The target is a bacterial SWIM-type domain-containing protein.

Target sequence: MIEEHDALTIRCPQLGGEVPFRYCRTVNEGLPCRQVIICWEFRFAIRAFLNEHYSVDQIERALASPAKTRIQTIVELVEKARKSKNEEKR

Starting minibinder sequence: SSSSSDSDKMKHLKTLKKIAKPLAKKAKDKGQIELAGALTLLAAEIDNPSDIDADVDLAKLIADLIEDFFGDDKLGKIWISTVAAIS

Backbone model:
Amino acid sequence: MIEEHDALTIRCPQLGGEVPFRYCRTVNEGLPCRQVIICWEFRFAIRAFLNEHYSVDQIERALASPAKTRIQTIVELVEKARKSKNEEKR
Amino acid sequence: SSSSSDSDKMKHLKTLKKIAKPLAKKAKDKGQIELAGALTLLAAEIDNPSDIDADVDLAKLIADLIEDFFGDDKLGKIWISTVAAIS
């Protein structure tokens, strides 16, 4: 079940604070963060999780994606927050 | 119409940086993790700016969300008024 670890939290060095795994597995345009293995490999079987829930192509795209600038990351976070607000109003 | 200098823009951005952390905490407490992250990252960007005009644009994008989630909050009102003063 893809949501199995969503409530676990970890300190995100990029954001400078605690984030849930749900954020980490979706932050890269719905795919995992490029650093997801490094952050989570000592918490649970992250490699087995990725192989179970994502295709090889999705994993390669997520892990090989270029690092986003801080500005790009802020824009994406704002867009995600806007979507969450709209879903709550429904 | 008047235009802001980079010095004036940075003055206002520094005001936003000072309230970004408490606003990020408030957003996180409401379950708005993405907004909290955006506020935290903008504060870091203002400390080491790569593009002052982009930072102003980001502050304005965040102000729309601040109005929605914190429009009645003292710090939210300061964010909105500070952004309005830049342009």

All structures and effects described here are computed, not measured, and come from comparing predicted complexes.

The first mutant combines L41I and L42G in the binder's second helix. L41 lies against target L15, R70, T73 and I74, while L42 only grazes target I74. The pair is expected to hurt, and the starting sequence remains the working design. The mutant has no reliable docking position, so its contacts cannot be read. Glycine may destabilize the helix, or isoleucine may fit poorly.

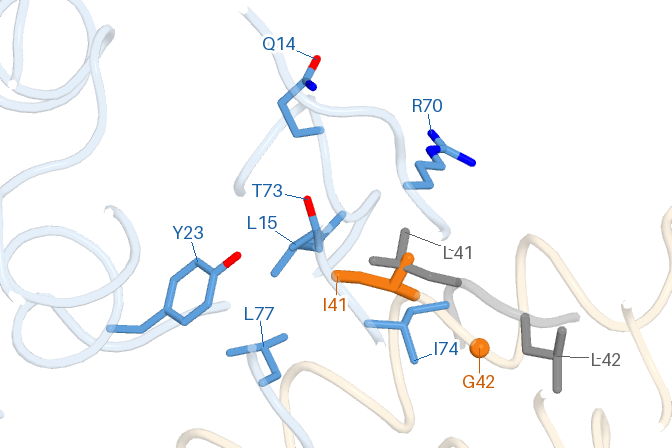
L41I and L42G, with old side chains in gray, new ones in orange and target residues, including L15, R70, T73 and I74, in blue. Throughout, dashed lines are the polar contacts of just the one model drawn; the text follows the consensus of the predictions, so the two can differ.

E34K and A38V in the second helix come with A54V and L58I in the third. E34 forms a salt bridge with target R22 and rests on L77, K80 and A81. A38 brushes target I74, L77 and V78, A54 brushes target I71, and L58 sits on target I71 and I74. These substitutions are expected to hurt and are dropped. Again the binder finds no dependable placement. A lysine facing target R22 and K80 is a plausible cause, though the three new beta-branched residues could also strain the helices.

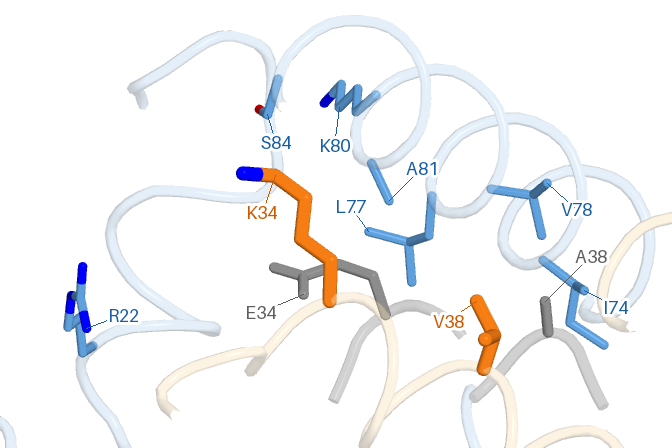
E34K and A38V near target R22, I74, L77, V78, K80 and A81.

E34D, made alone, shortens the acid that pairs with target R22. It is expected to help, and it enters the working design. D34 gives up that salt bridge but hydrogen-bonds to and packs against target Y23, while staying on L77, K80 and A81. Binder I33 also reaches target Y23, although binder L41 loses target L15. The shorter side chain probably puts its carboxylate at a good distance from the tyrosine hydroxyl.

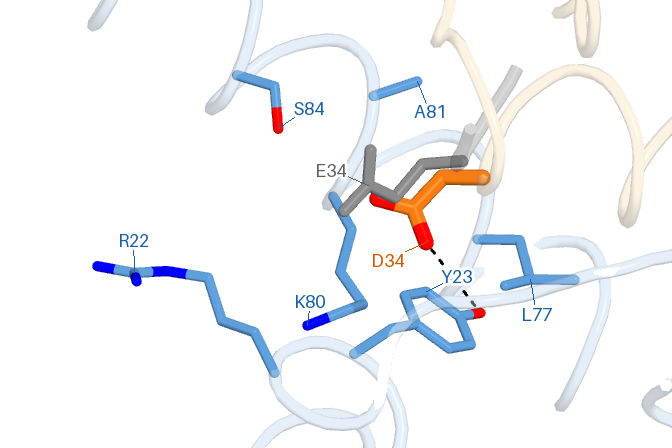
E34D among target R22, Y23, L77, K80 and A81.

The next mutant carries K28E, D34N and K60A. K28, in the first helix, skims target G16, G17 and E18, D34 holds target Y23, and K60 has no lasting contact. The combination is expected to hurt, so the working design stands. N34 stays on target L77, K80 and A81, but both it and binder I33 lose target Y23. Neither E28 nor A60 engages the target. The neutral amide may be a poorer partner for the tyrosine, though its effect is not isolated.

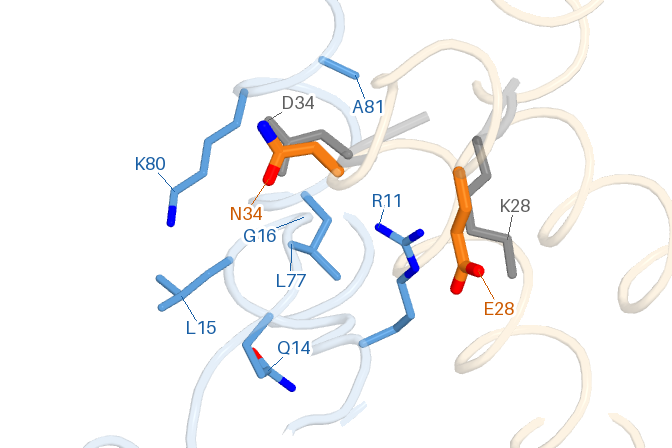
D34N and K28E with target L15, G16, L77, K80 and A81.

Q32Y, E45F and A54H introduce aromatic rings. Loop residue Q32 lightly touches target E88, and A54 does the same at target I71. E45, in the second helix, forms a salt bridge with target R70 and packs against R70 and I71. This set is expected to hurt badly and is discarded. No trustworthy complex emerges, and either the removed charge or the added bulk could be responsible.

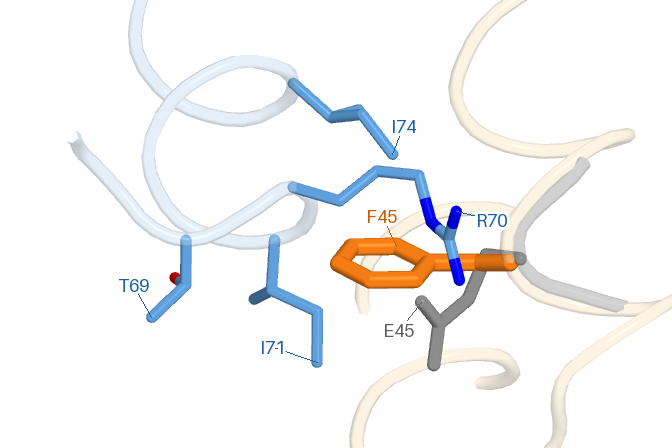
E45F, laid onto the earlier design's pose, beside target R70 and I71.

K28E returns with T40N, A44R and T82I. The old residues touch little: K28 skims target G16 to E18, T40 grazes target L15, A44 grazes target R70, and binder T82 has no regular partner. Together they are expected to help greatly, and all are kept. N40 hydrogen-bonds to the backbone of target L15 and G16. R44 does so at target P13 and Q14 and leans on R70, despite the nearby positive charge of target R11. E28 packs against target E18, and I82 stays out of the interface. Binder E45 loses its packing on target R70, as does binder I62 on target V78. The gain probably comes from polar side chains satisfying exposed target backbone, but no single substitution can claim it.

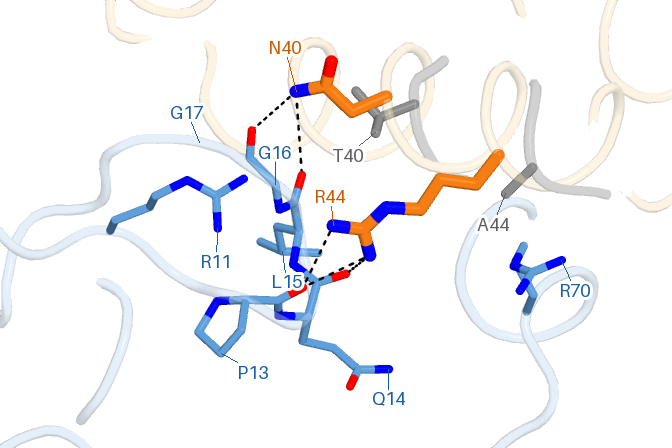
A44R and T40N alongside target R11, P13, Q14, L15, G16 and R70.

In the mutant with N48D, L61E and F69Y, loop residue N48 starts out just reaching target R70. In the third helix, L61 has a backbone hydrogen bond with target R82 and F69 lies on target K85. The changes are expected to help and become part of the working design. E61 forms a salt bridge with target R82, while D48 and Y69 keep much the same contacts as their predecessors. Binder L58 gains target V75, and binder I62 recovers target V78. An acid facing the arginine is the likeliest explanation.

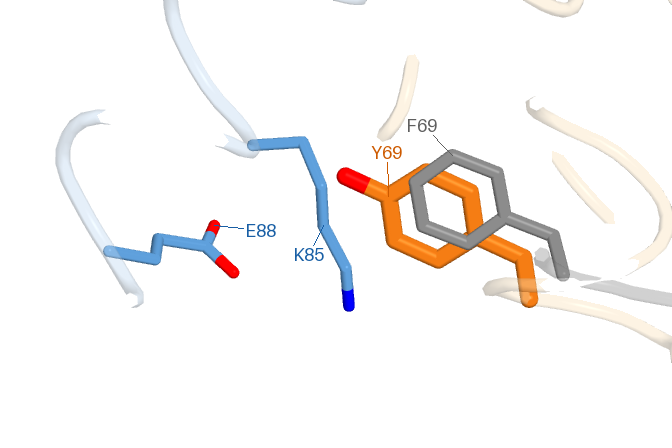
F69Y next to target K85 and E88.

R44T and Y69M replace the arginine bonded to the backbone of target P13 and Q14 and the ring resting on target K85. The pair is expected to hurt and is not retained. T44 still meets target R70 but makes neither backbone bond, presumably because it is too short. M69 has no persistent contact. Removing the like charge near target R11 does not appear to offset these losses.

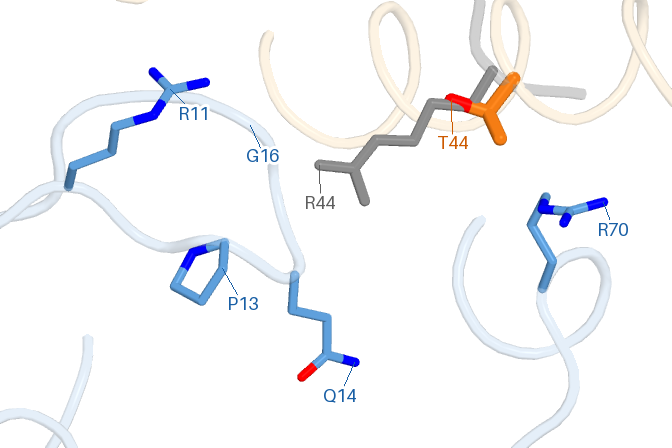
R44T with target R11, P13, Q14 and R70.

Another mutant brings together D48S, D51R, I62P and Y69A. Loop residues D48 and D51 sit at the fringe of target R70 and I71, respectively, while I62 covers target V78 and Y69 covers target K85. It is expected to hurt severely, leaving the working design unchanged. S48 makes a backbone hydrogen bond with target R70, but R51, P62 and A69 have no stable partners. Binder L58 loses target I74 and V75, and binder E61 loses its salt bridge to target R82. Such widespread loss suggests that the proline distorts the third helix.

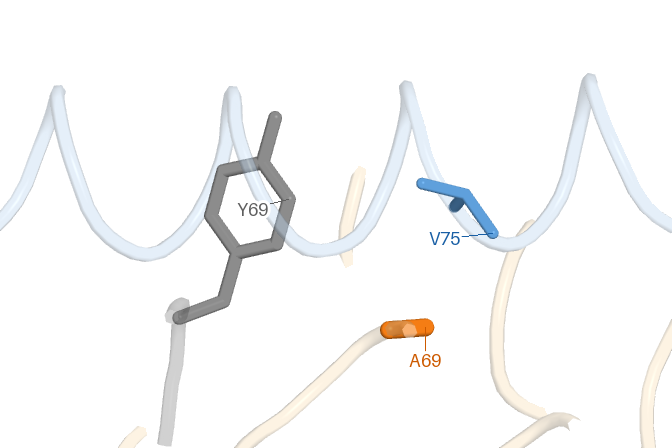
Y69A, with the old binder laid onto the new pose and target V75 drawn.

I33V, D34Q and Y69W come next. I33 packs against target V19, P20 and Y23. D34 hydrogen-bonds to target Y23 and, in this model, also forms a salt bridge with target K80, while Y69 lies along target K85. The mutant is expected to hurt considerably and is set aside. V33 and Q34 both lose target Y23, Q34 lacks the salt bridge, and binder N40 loses its bond to target G16. W69 spreads over target K85 and E88. As in the D34N mutant, losing the tyrosine is a likely cost, and the larger ring does not make up the difference.

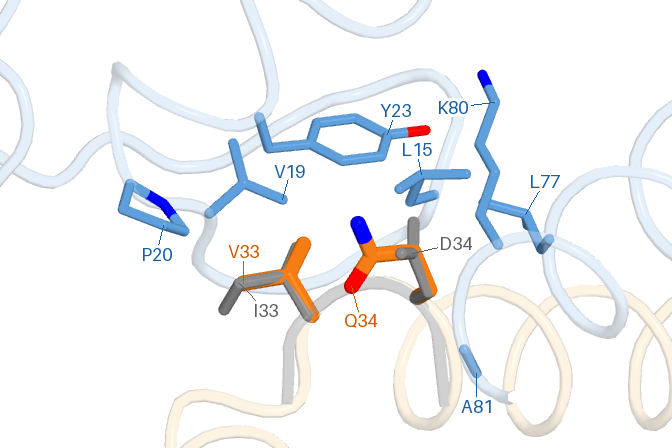
D34Q and I33V facing target V19, P20, Y23, L77, K80 and A81.

S50K and G71P both fall in binder loops. S50 brushes target I71, and binder G71 has no consistent contact. They are expected to help, and both carry forward. Neither new residue holds on to the target, but binder A54 now packs against target I71, and binder D68 gains a backbone hydrogen bond with target K85 and a salt bridge with K89. Any effect seems indirect, perhaps through proline stiffening the loop after the third helix.

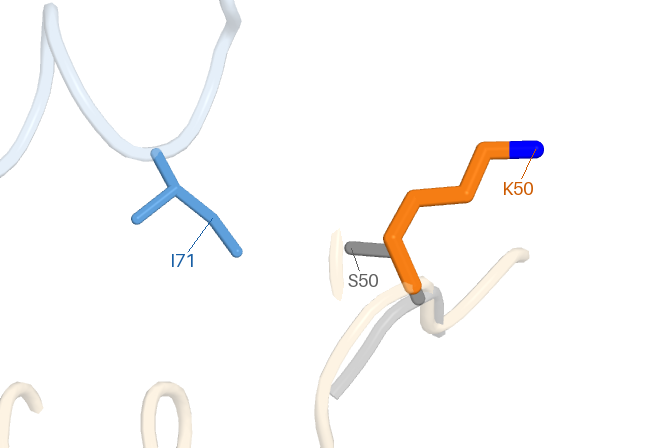
S50K near target I71.

S4L, Q32N and L41V change two loop residues that currently lack target partners, along with the leucine on target L15, T73 and I74. This mutant is expected to help and becomes the working design. V41 keeps those contacts and adds target R70. N32 grazes target A81, L4 stays clear, and binder R44 is no longer close to target R11. A smaller side chain at 41 may let the helix seat better. If so, the earlier L41I mutant may have suffered from isoleucine's extra bulk or from the accompanying glycine.

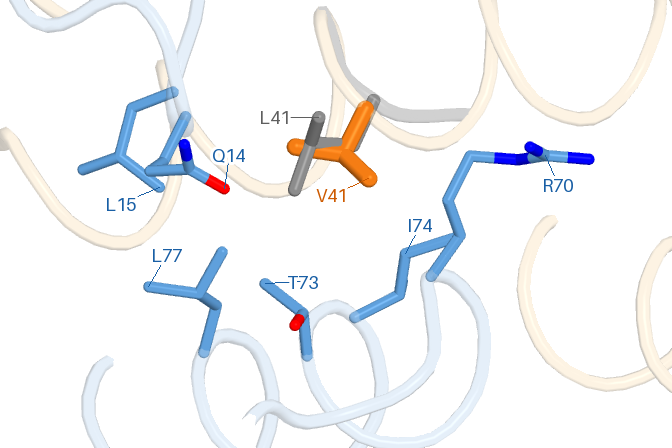
L41V against target L15, R70, T73 and I74.

E28K and V41L restore starting residues, and E61Q accompanies them. E28 by now packs against target E18 and hydrogen-bonds to its backbone. V41 occupies the patch formed by target L15, R70, T73 and I74, and E61 rests on target V78 while pairing with R82. These changes are expected to hurt substantially and are rejected. K28 keeps its packing but not the bond, Q61 only skims its former partners, and L41 touches the same residues as valine. Binder N40, L42 and D48 lose their contacts with target G16, I74 and R70, respectively. The lost polar interactions could explain the result, perhaps with leucine nudging the helix out of place.

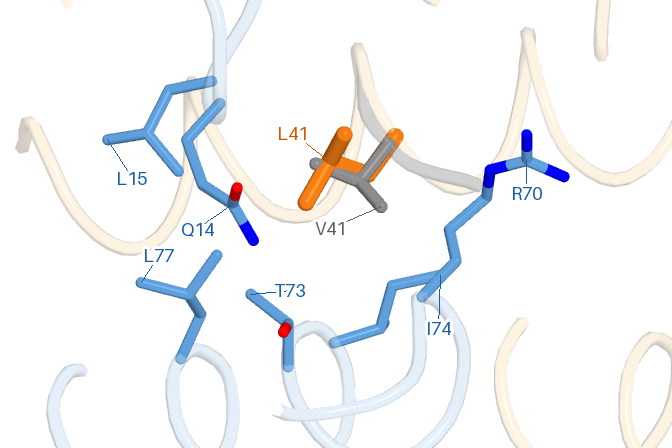
V41L beside target L15, R70, T73 and I74.

L65Y alone replaces the third-helix leucine that nestles against target V78, A81 and R82. It is expected to hurt a great deal, so leucine stays. Y65 touches the same residues, yet binder E28 and N40 lose their bonds to the backbone of target E18 and G16. Binder D68 exchanges its backbone hydrogen bond with target K85 for a salt bridge. The ring is probably too large here and shifts the binder enough to disturb distant contacts.

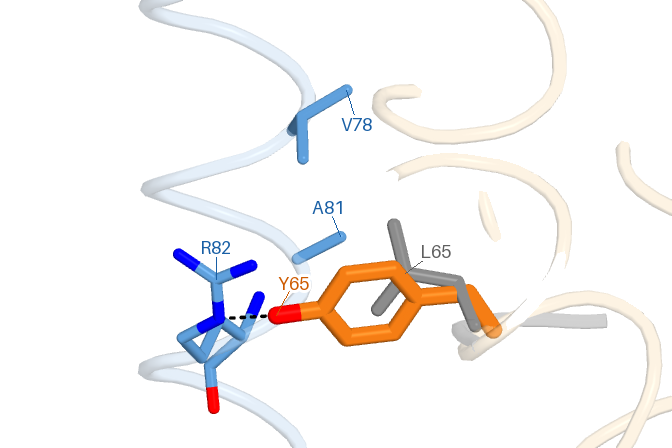
L65Y with target V78, A81 and R82.

L35M, D48E and L65F alter a leucine that grazes target A81, a loop residue with a backbone hydrogen bond to target R70, and the same leucine on target V78, A81 and R82. A large loss is predicted: the mutant is expected to hurt and goes no further. E48 preserves its bond, and M35 has no lasting contact. F65 leaves target V78 and reaches K85, while binder D68 and Y69 lose backbone hydrogen bonds with target K85 and A81, respectively. Taken with L65Y, this suggests that an aromatic ring fits poorly at 65 even without a hydroxyl.

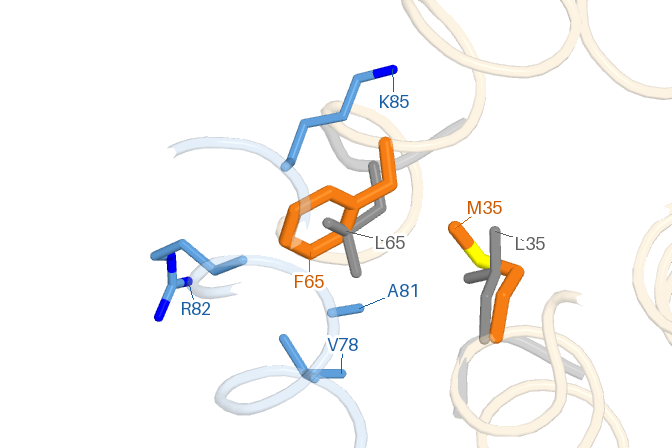
L65F and L35M near target V78, A81, R82 and K85.

D34P, E61Q and I62V change the aspartate bonded to target Y23, the glutamate paired with target R82, and the isoleucine on target V78. They are expected to hurt, and the working design is retained. P34 stays on target L77, K80 and A81 but cannot hydrogen-bond to Y23. Q61 keeps target V78 and holds R82 with a neutral hydrogen bond, V62 only just reaches target V78, and binder Y69 gains packing on target A81. Several weakened contacts probably add up.

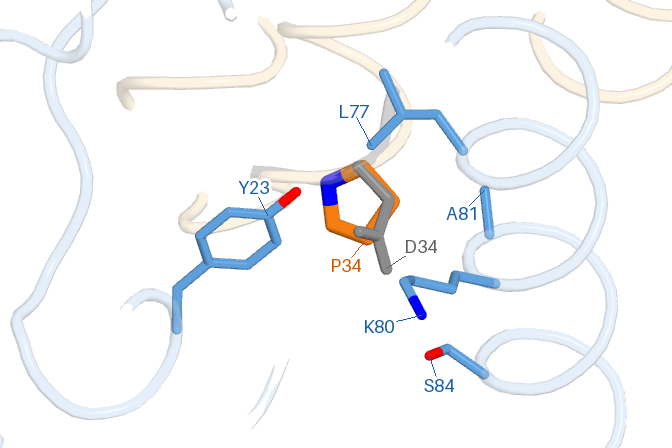
D34P among target Y23, L77, K80 and A81.

The best design overall is the one reached with S4L, Q32N and L41V. It also carries K28E, E34D, T40N, A44R, N48D, S50K, L61E, F69Y, G71P and T82I. Its interface is modelled with confidence, and it is predicted to bind far better than the starting design.

Final sequence: SSSLSDSDKMKHLKTLKKIAKPLAKKAEDKGNIDLAGALNVLAREIDDPKDIDADVDLAKEIADLIEDYFPDDKLGKIWISIVAAIS

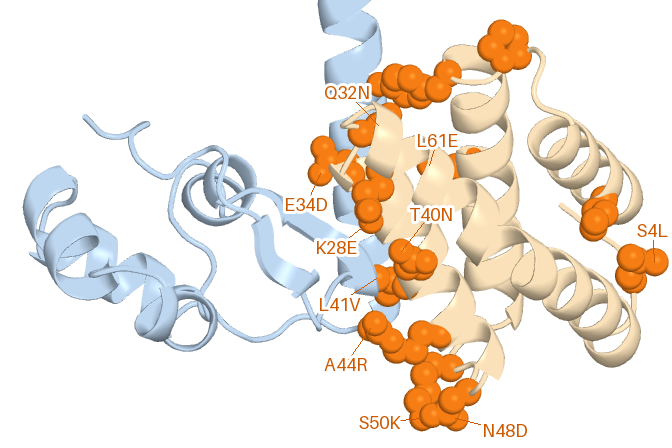
The whole final complex, with the target in pale blue, the binder in pale orange and side chains that differ from the start as orange spheres.

The predictions favor a binder that lays modest aliphatic side chains along the target helix running from R70 to K85. Binder V41 and L42 cover the region around target I74, L58 meets target I74 and V75, I62 meets target V78, and L65 fits against target V78, A81 and R82. Binder I33 adds a hydrophobic contact with target V19, P20 and Y23.

Around this core, the models favor acids at binder 45 and 61 for target R70 and R82, and aspartate at 34 for target Y23. They also favor polar side chains that reach the target's backbone: binder R44 for target P13 and Q14, N40 for G16, and E28 for E18. Binder D48 makes a backbone hydrogen bond with target R70, and binder D68 and Y69 hold the other end at target K85.

The predictions argue against aromatic rings at binder 65, glycine or proline in the contacting helices, removing the charge at 34, 45 or 61, and shortening 44 or 69. Only E34D and L65Y are tested singly, so the other preferences are inferences from grouped substitutions.